The target is a MafI family immunity protein from Hafnia.

Target sequence: MNIKYQEIENHLSSLLKALEQIFSSSEIAEVHEFIDYGEYGCALDTVMDIITDENKIINNYVLTKIINIYIIMDLDFDIARNKLSKYIIE

Starting minibinder sequence: MIKEMYELLKEIIEILANSSDPESLKEARKLIRKLLIEIFKELPKIEKRLESGDEDGNEEEDKYIIKKLKFILEIIKILSEYIEEQDEENEKQ

Predicted starting complex, target first:
């Protein structure tokens, strides 16, 4: 199995744990479905969409986890920073 | 199963055809996630069935279903790009 996919999955699981008090159980389940199917891009997009669509307030710890996943997936992390900038409280 | 997926796809298209306000885009994204989950649940099962070489009478039907599912995924990609464009237009206000 690809070591990079294992690393991505581990970071996504860690992110979900950090989101347990912010997301509803059904929202967590949706992201988990995509992770289980190996659709890590869809999983990450779902997290981003839920935060912005449902006006979830996150902290810098959660933001850092999201940015790390963008980096690991070789994505432009400035997109995440810009999109989430108005949802962050310390 | 394919019929239900097409009905959900039609619902997404109807929402987007009627409005591009943020509430409608949010609902469309929710339905897209539901549809994607169903597709990713089913597509690997069918692909595995074809690879196993189980030669019941369904091989041609399974190939047809895979083709239909991949087509739906292409439509979802187009709709997602449209939604993104509408999000950007809403941000300008």
């Amino acid at each position: 199995m690809n070591i990079k996919y294992q690393e991505i999955e581990n970071h996504l699981s860690s992110l979900l744990k950090a989101l347990e008090q912010i997301f509803s159980s059904s929202e967590i389940a949706e992201v988990h479905e995509f992770i289980d199917y190996g659709e890590y891009g869809c999983a990450l997009d779902t997290v981003m969409d839920i935060i912005t669509d449902e006006n979830k307030i996150i902290n810098n710890y959660v933001l850092t986890k999201i940015i790390n996943i963008y980096i690991i997936m070789d994505l432009d992390f400035d997109i995440a920073r810009n999109k989430l900038s108005k949802y962050i409280i310390e | 199963m394919i019929k239900e997926m097409y009905e959900l796809l039609k619902e997404i298209i109807e929402i987007l055809a009627n409005s591009s306000d943020p509430e409608s885009l949010k609902e469309a994204r929710k339905l897209i996630r539901k549809l994607l989950i169903e597709i990713f649940k089913e597509l690997p099962k069918i692909e595995k069935r074809l690879e196993s070489g189980d030669e019941d009478g369904n091989e041609e039907e399974d190939k047809y279903i895979i083709k239909k599912l991949k087509f739906i995924l292409e439509i979802i990609k187009i709709l997602s790009e449209y939604i993104e464009e509408q999000d950007e237009e809403n941000e300008k206000q």

Every structure and outcome here is a computational prediction, and none has been tested by experiment.

Within the starting binder, our reference, changing lysine 41 to alanine sharply decreases predicted affinity. Lys41 sits on the binder's second helix and lies against the target's Tyr37. With alanine, no reliable complex emerges, perhaps because a methyl group cannot replace the long chain covering that ring.

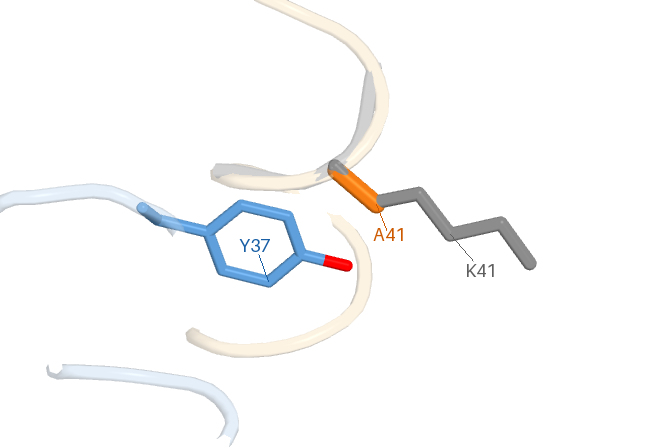
Lysine 41 to alanine, overlaid on the reference pose near target Tyr37, with the old side chain gray, the new one orange and target residues blue. The close-ups each come from a single predicted structure, whose polar contacts are dashed; the text follows the consensus of the predictions, so the two can differ.

Introduced together, arginine 33 to histidine and phenylalanine 40 to leucine give a severely compromised predicted affinity. On the same helix, Arg33 forms a salt bridge with target Glu30 and touches Thr46, while Phe40 nestles among target Phe34, Tyr37, Glu39 and Cys42. The variant has no dependable binding mode. It gives up both a charge and a phenyl ring, and we cannot separate their effects.

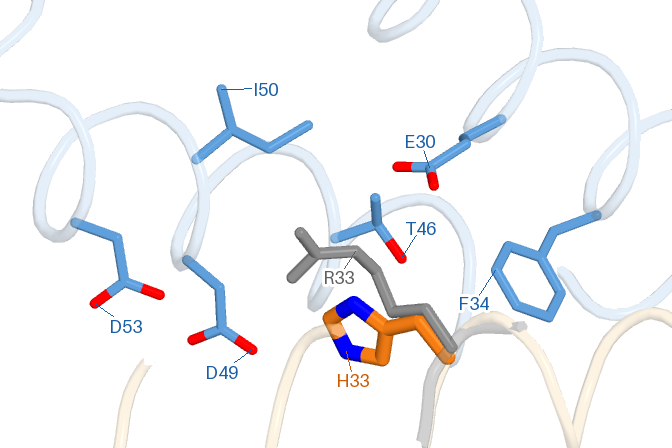
Arginine 33 to histidine, overlaid on the reference pose near target Glu30, Thr46 and Asp49.

Mutating arginine 29 to valine is predicted to be highly detrimental to binding. Arg29, a turn earlier on that helix, rests on target Asp49 and pairs with Asp53. The valine variant cannot be placed with confidence, plausibly because a short, neutral side chain has nothing to offer two carboxylates.

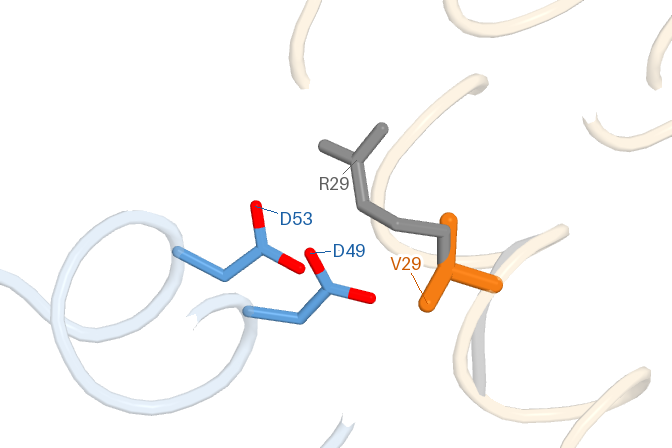
Arginine 29 to valine, overlaid on the reference pose near target Asp49 and Asp53.

Set against the reference, the variant with lysine 26 to arginine and arginine 33 to histidine shows far inferior predicted binding. The binder's Lys26, also on the second helix, touches target Asp53 and forms a salt bridge with Glu54. Again the docking is uncertain. Since position 26 keeps its charge, suspicion falls on the shorter, mostly neutral histidine, although it is never tested alone.

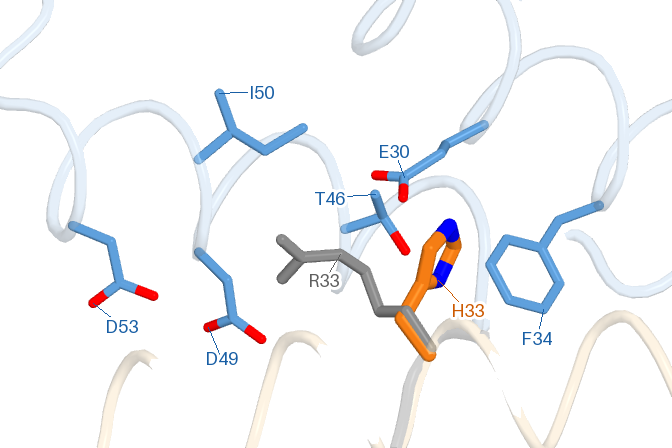
Arginine 33 to histidine, overlaid on the reference pose beside target Glu30, Phe34 and Thr46.

Introduced into the reference, phenylalanine 40 to tryptophan with glutamate 91 to arginine produces a loss in predicted binding. Tryptophan still meets target Tyr37 and Glu39 but loses Phe34 and Cys42, suggesting that the larger ring seats poorly. Position 91, on the binder's third helix, has no lasting target contact either way, but could still contribute.

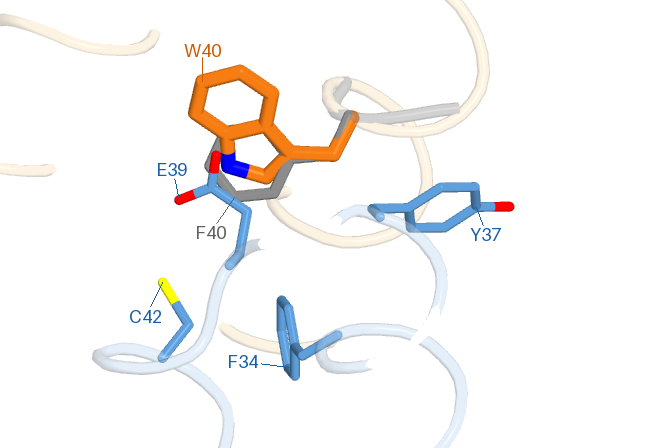
Phenylalanine 40 to tryptophan, with target Phe34, Tyr37, Glu39 and Cys42.

Changing arginine 29 to methionine and isoleucine 37 to glutamate greatly decreases predicted affinity. The binder's Ile37, on the second helix, lies against target Glu30, Glu33 and Phe34. No trustworthy complex forms in the prediction. Either mutation could be responsible: one removes the charge facing target Asp53, and the other puts an acid beside two more.

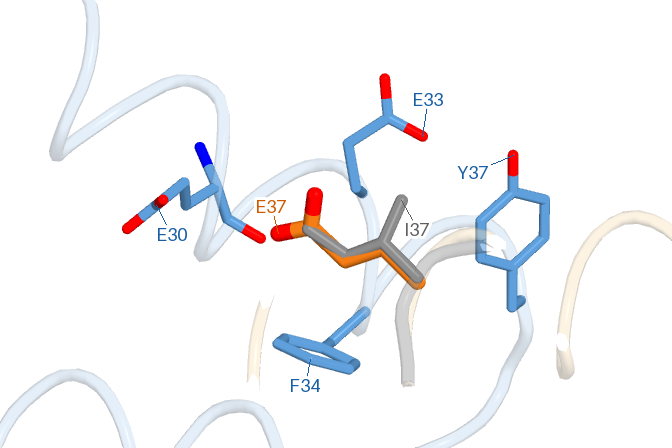
Isoleucine 37 to glutamate, overlaid on the reference pose near target Glu30, Glu33, Phe34 and Tyr37.

Introduced into the binder, isoleucine 37 to leucine gives an improved predicted affinity. Leucine keeps target Glu33 and Phe34 and trades Glu30 for Tyr37, while the binder's Arg33 now also lies against Glu30. Moving the branch point outward seems to let this hydrophobic side chain reach both aromatic rings. This variant becomes the reference.

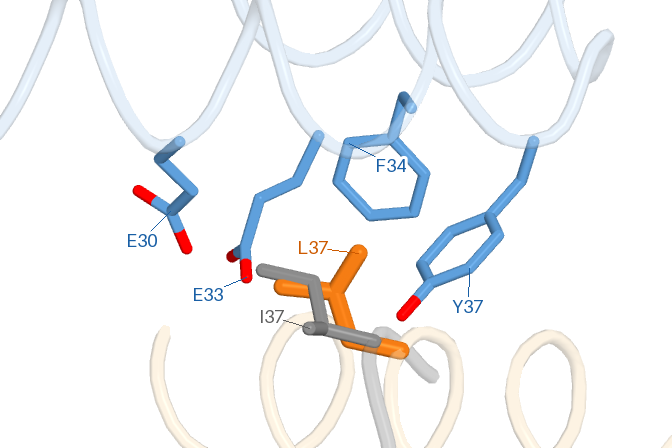
Isoleucine 37 to leucine, with target Glu30, Glu33, Phe34 and Tyr37.

Applied together, serine 20 to threonine and lysine 68 to isoleucine are predicted to benefit binding. Position 20 is in a binder loop and position 68 is on the third helix. Neither touches the target consistently, before or after, so the contacts do not explain the gain, and neither mutation can take the credit alone. Both join Leu37 in the new reference.

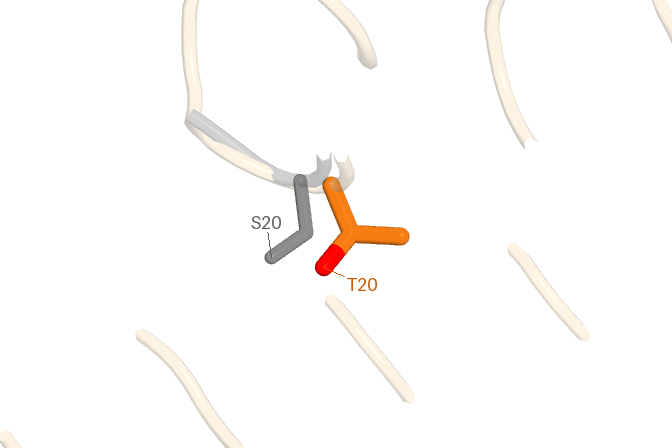
Serine 20 to threonine, with no target residue close enough to show.

The phenylalanine 40 to asparagine variant is far inferior to the reference in predicted binding. Asparagine touches and hydrogen bonds to target Glu39, but abandons Phe34, Tyr37 and Cys42. The binder also shifts: its Lys26 switches salt bridges from target Glu54 to Asp53, its Lys30 picks up Asp49 and Asp53, and its Arg29 leaves Asp49. These new contacts apparently cannot replace the ring as an anchor.

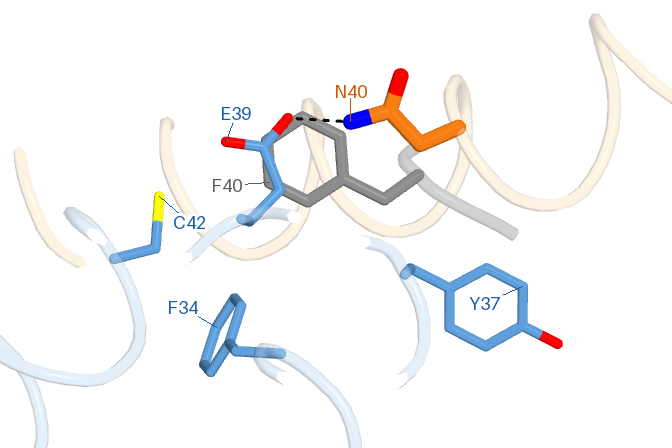
Phenylalanine 40 to asparagine, with target Phe34, Tyr37, Glu39 and Cys42.

Introduced into the reference, lysine 26 to leucine produces a large loss in predicted binding. Leucine still rests on target Asp53, but the salt bridge to Glu54 disappears. With that contact preserved and the ion pair gone, we can infer that the charge is what matters here.

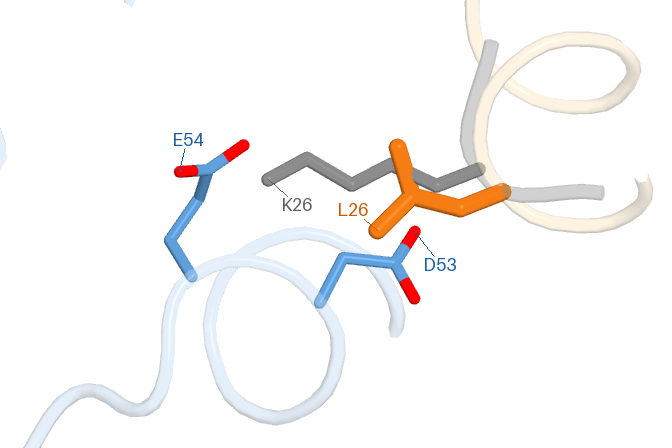
Lysine 26 to leucine, with target Asp53 and Glu54.

Within the binder, changing glutamate 60 to proline leaves predicted affinity essentially unaltered. This third-helix position makes no persistent target contact with either residue. Proline often disrupts helices but seems tolerated here. With no gain, the mutation is not carried forward.

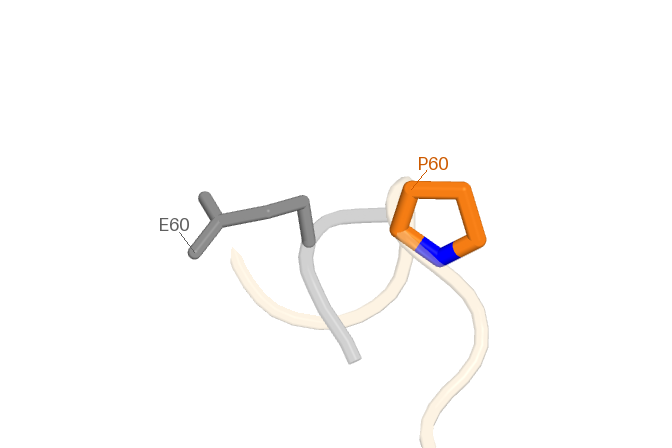
Glutamate 60 to proline, with no target residue near enough to show.

Mutating lysine 41 to methionine gives a badly compromised predicted affinity. Methionine only grazes target Tyr37, and the binder's Arg33 loses a contact it has by now made with target Phe34. Similar length is apparently not enough. Lysine's positive tip may help, by interacting with the ring or the generally acidic surface.

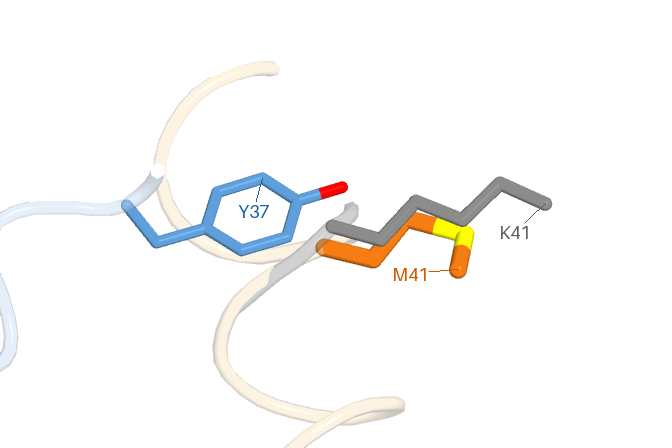
Lysine 41 to methionine, with target Tyr37.

Applied to the reference, isoleucine 12 to threonine with lysine 41 to arginine is predicted to be detrimental to binding. Arginine keeps the charge yet hardly reaches target Tyr37, so lysine's shape may matter too. Position 12, on the binder's first helix, stays out of regular contact with the target, but a polar residue there might disturb the fold and share the blame.

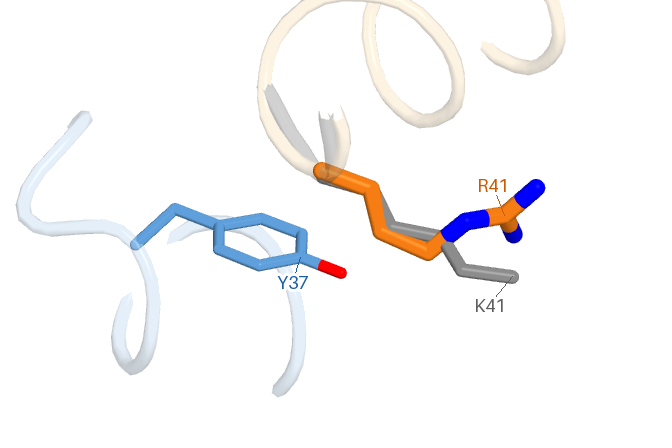
Lysine 41 to arginine, with target Tyr37.

Compared with the reference, the phenylalanine 40 to tyrosine variant has inferior predicted binding. Like tryptophan, tyrosine retains target Tyr37 and Glu39 while losing Phe34 and Cys42. The only addition is a hydroxyl, which suggests that this site has little tolerance for extra bulk or polarity.

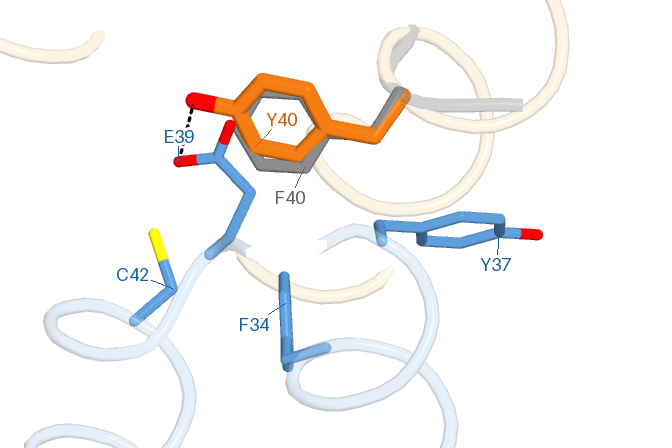
Phenylalanine 40 to tyrosine, with target Phe34, Tyr37, Glu39 and Cys42.

Combining arginine 33 to tryptophan with phenylalanine 40 to tyrosine produces a steep loss in predicted binding. In the current reference, Arg33 forms salt bridges with target Glu30 and Asp49 and lies against Glu30, Phe34 and Thr46. The variant finds no convincing placement. Tyrosine alone costs less, so the bulky, uncharged tryptophan probably adds to the damage.

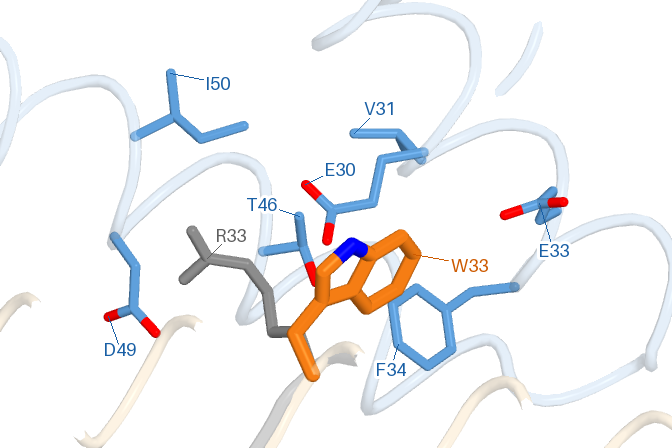
Arginine 33 to tryptophan, overlaid on the reference pose near target Glu30, Phe34, Thr46 and Asp49.

Within the binder, changing arginine 33 to methionine strongly decreases predicted affinity. Here position 33 changes alone, and that is enough to leave the complex unresolved. Methionine is long and flexible but cannot pair with target Glu30 or Asp49, which points to arginine's charged head as the important feature.

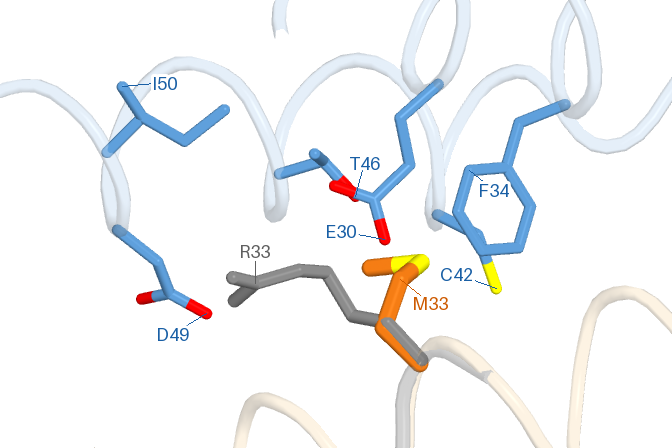
Arginine 33 to methionine, overlaid on the reference pose near target Glu30, Phe34, Thr46 and Asp49.

Introduced into the reference, lysine 41 to glutamate gives a heavily compromised predicted affinity. Where lysine covers target Tyr37, glutamate yields no credible bound arrangement. It is shorter and brings negative charge toward an acidic target, and both probably count against it.

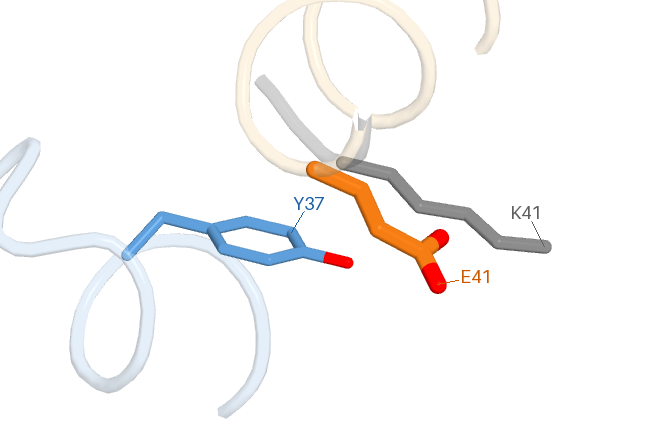
Lysine 41 to glutamate, overlaid on the reference pose near target Tyr37.

The best design therefore carries serine 20 to threonine, isoleucine 37 to leucine and lysine 68 to isoleucine. It is predicted to bind far better than the starting design, with a confidently modelled interface.

Its sequence is: MIKEMYELLKEIIEILANSTDPESLKEARKLIRKLLLEIFKELPKIEKRLESGDEDGNEEEDKYIIKILKFILEIIKILSEYIEEQDEENEKQ

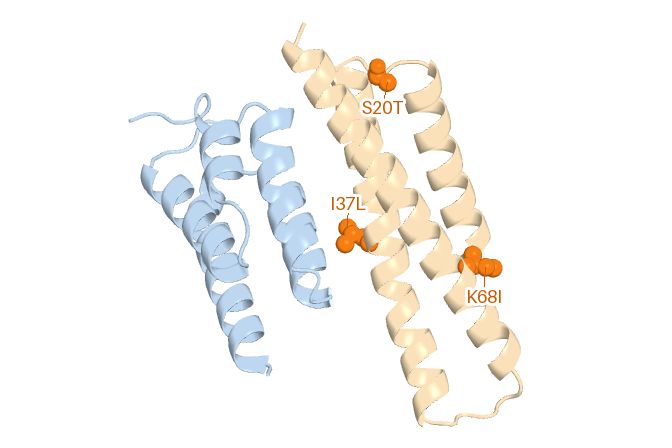
The final complex, with the target pale blue, the binder pale orange and the side chains that differ from the start as orange spheres.

So what does this target want? The predictions favor one helix presenting two kinds of chemistry. The first is positive charge facing the target's acids: Lys26 for Glu54, Arg29 for Asp53, and Arg33 for Glu30 and Asp49. The binder's Lys30 also pairs with Glu54, though it is never varied.

The second is a close fit around the target's Phe34 and Tyr37. Here the predictions favor leucine over isoleucine at binder position 37, phenylalanine at 40 and lysine at 41, with the untested Leu36 also resting on target Phe34. They argue against neutralizing positions 26, 29 or 33, making position 40 larger or more polar, or replacing Lys41, even with a residue of similar length.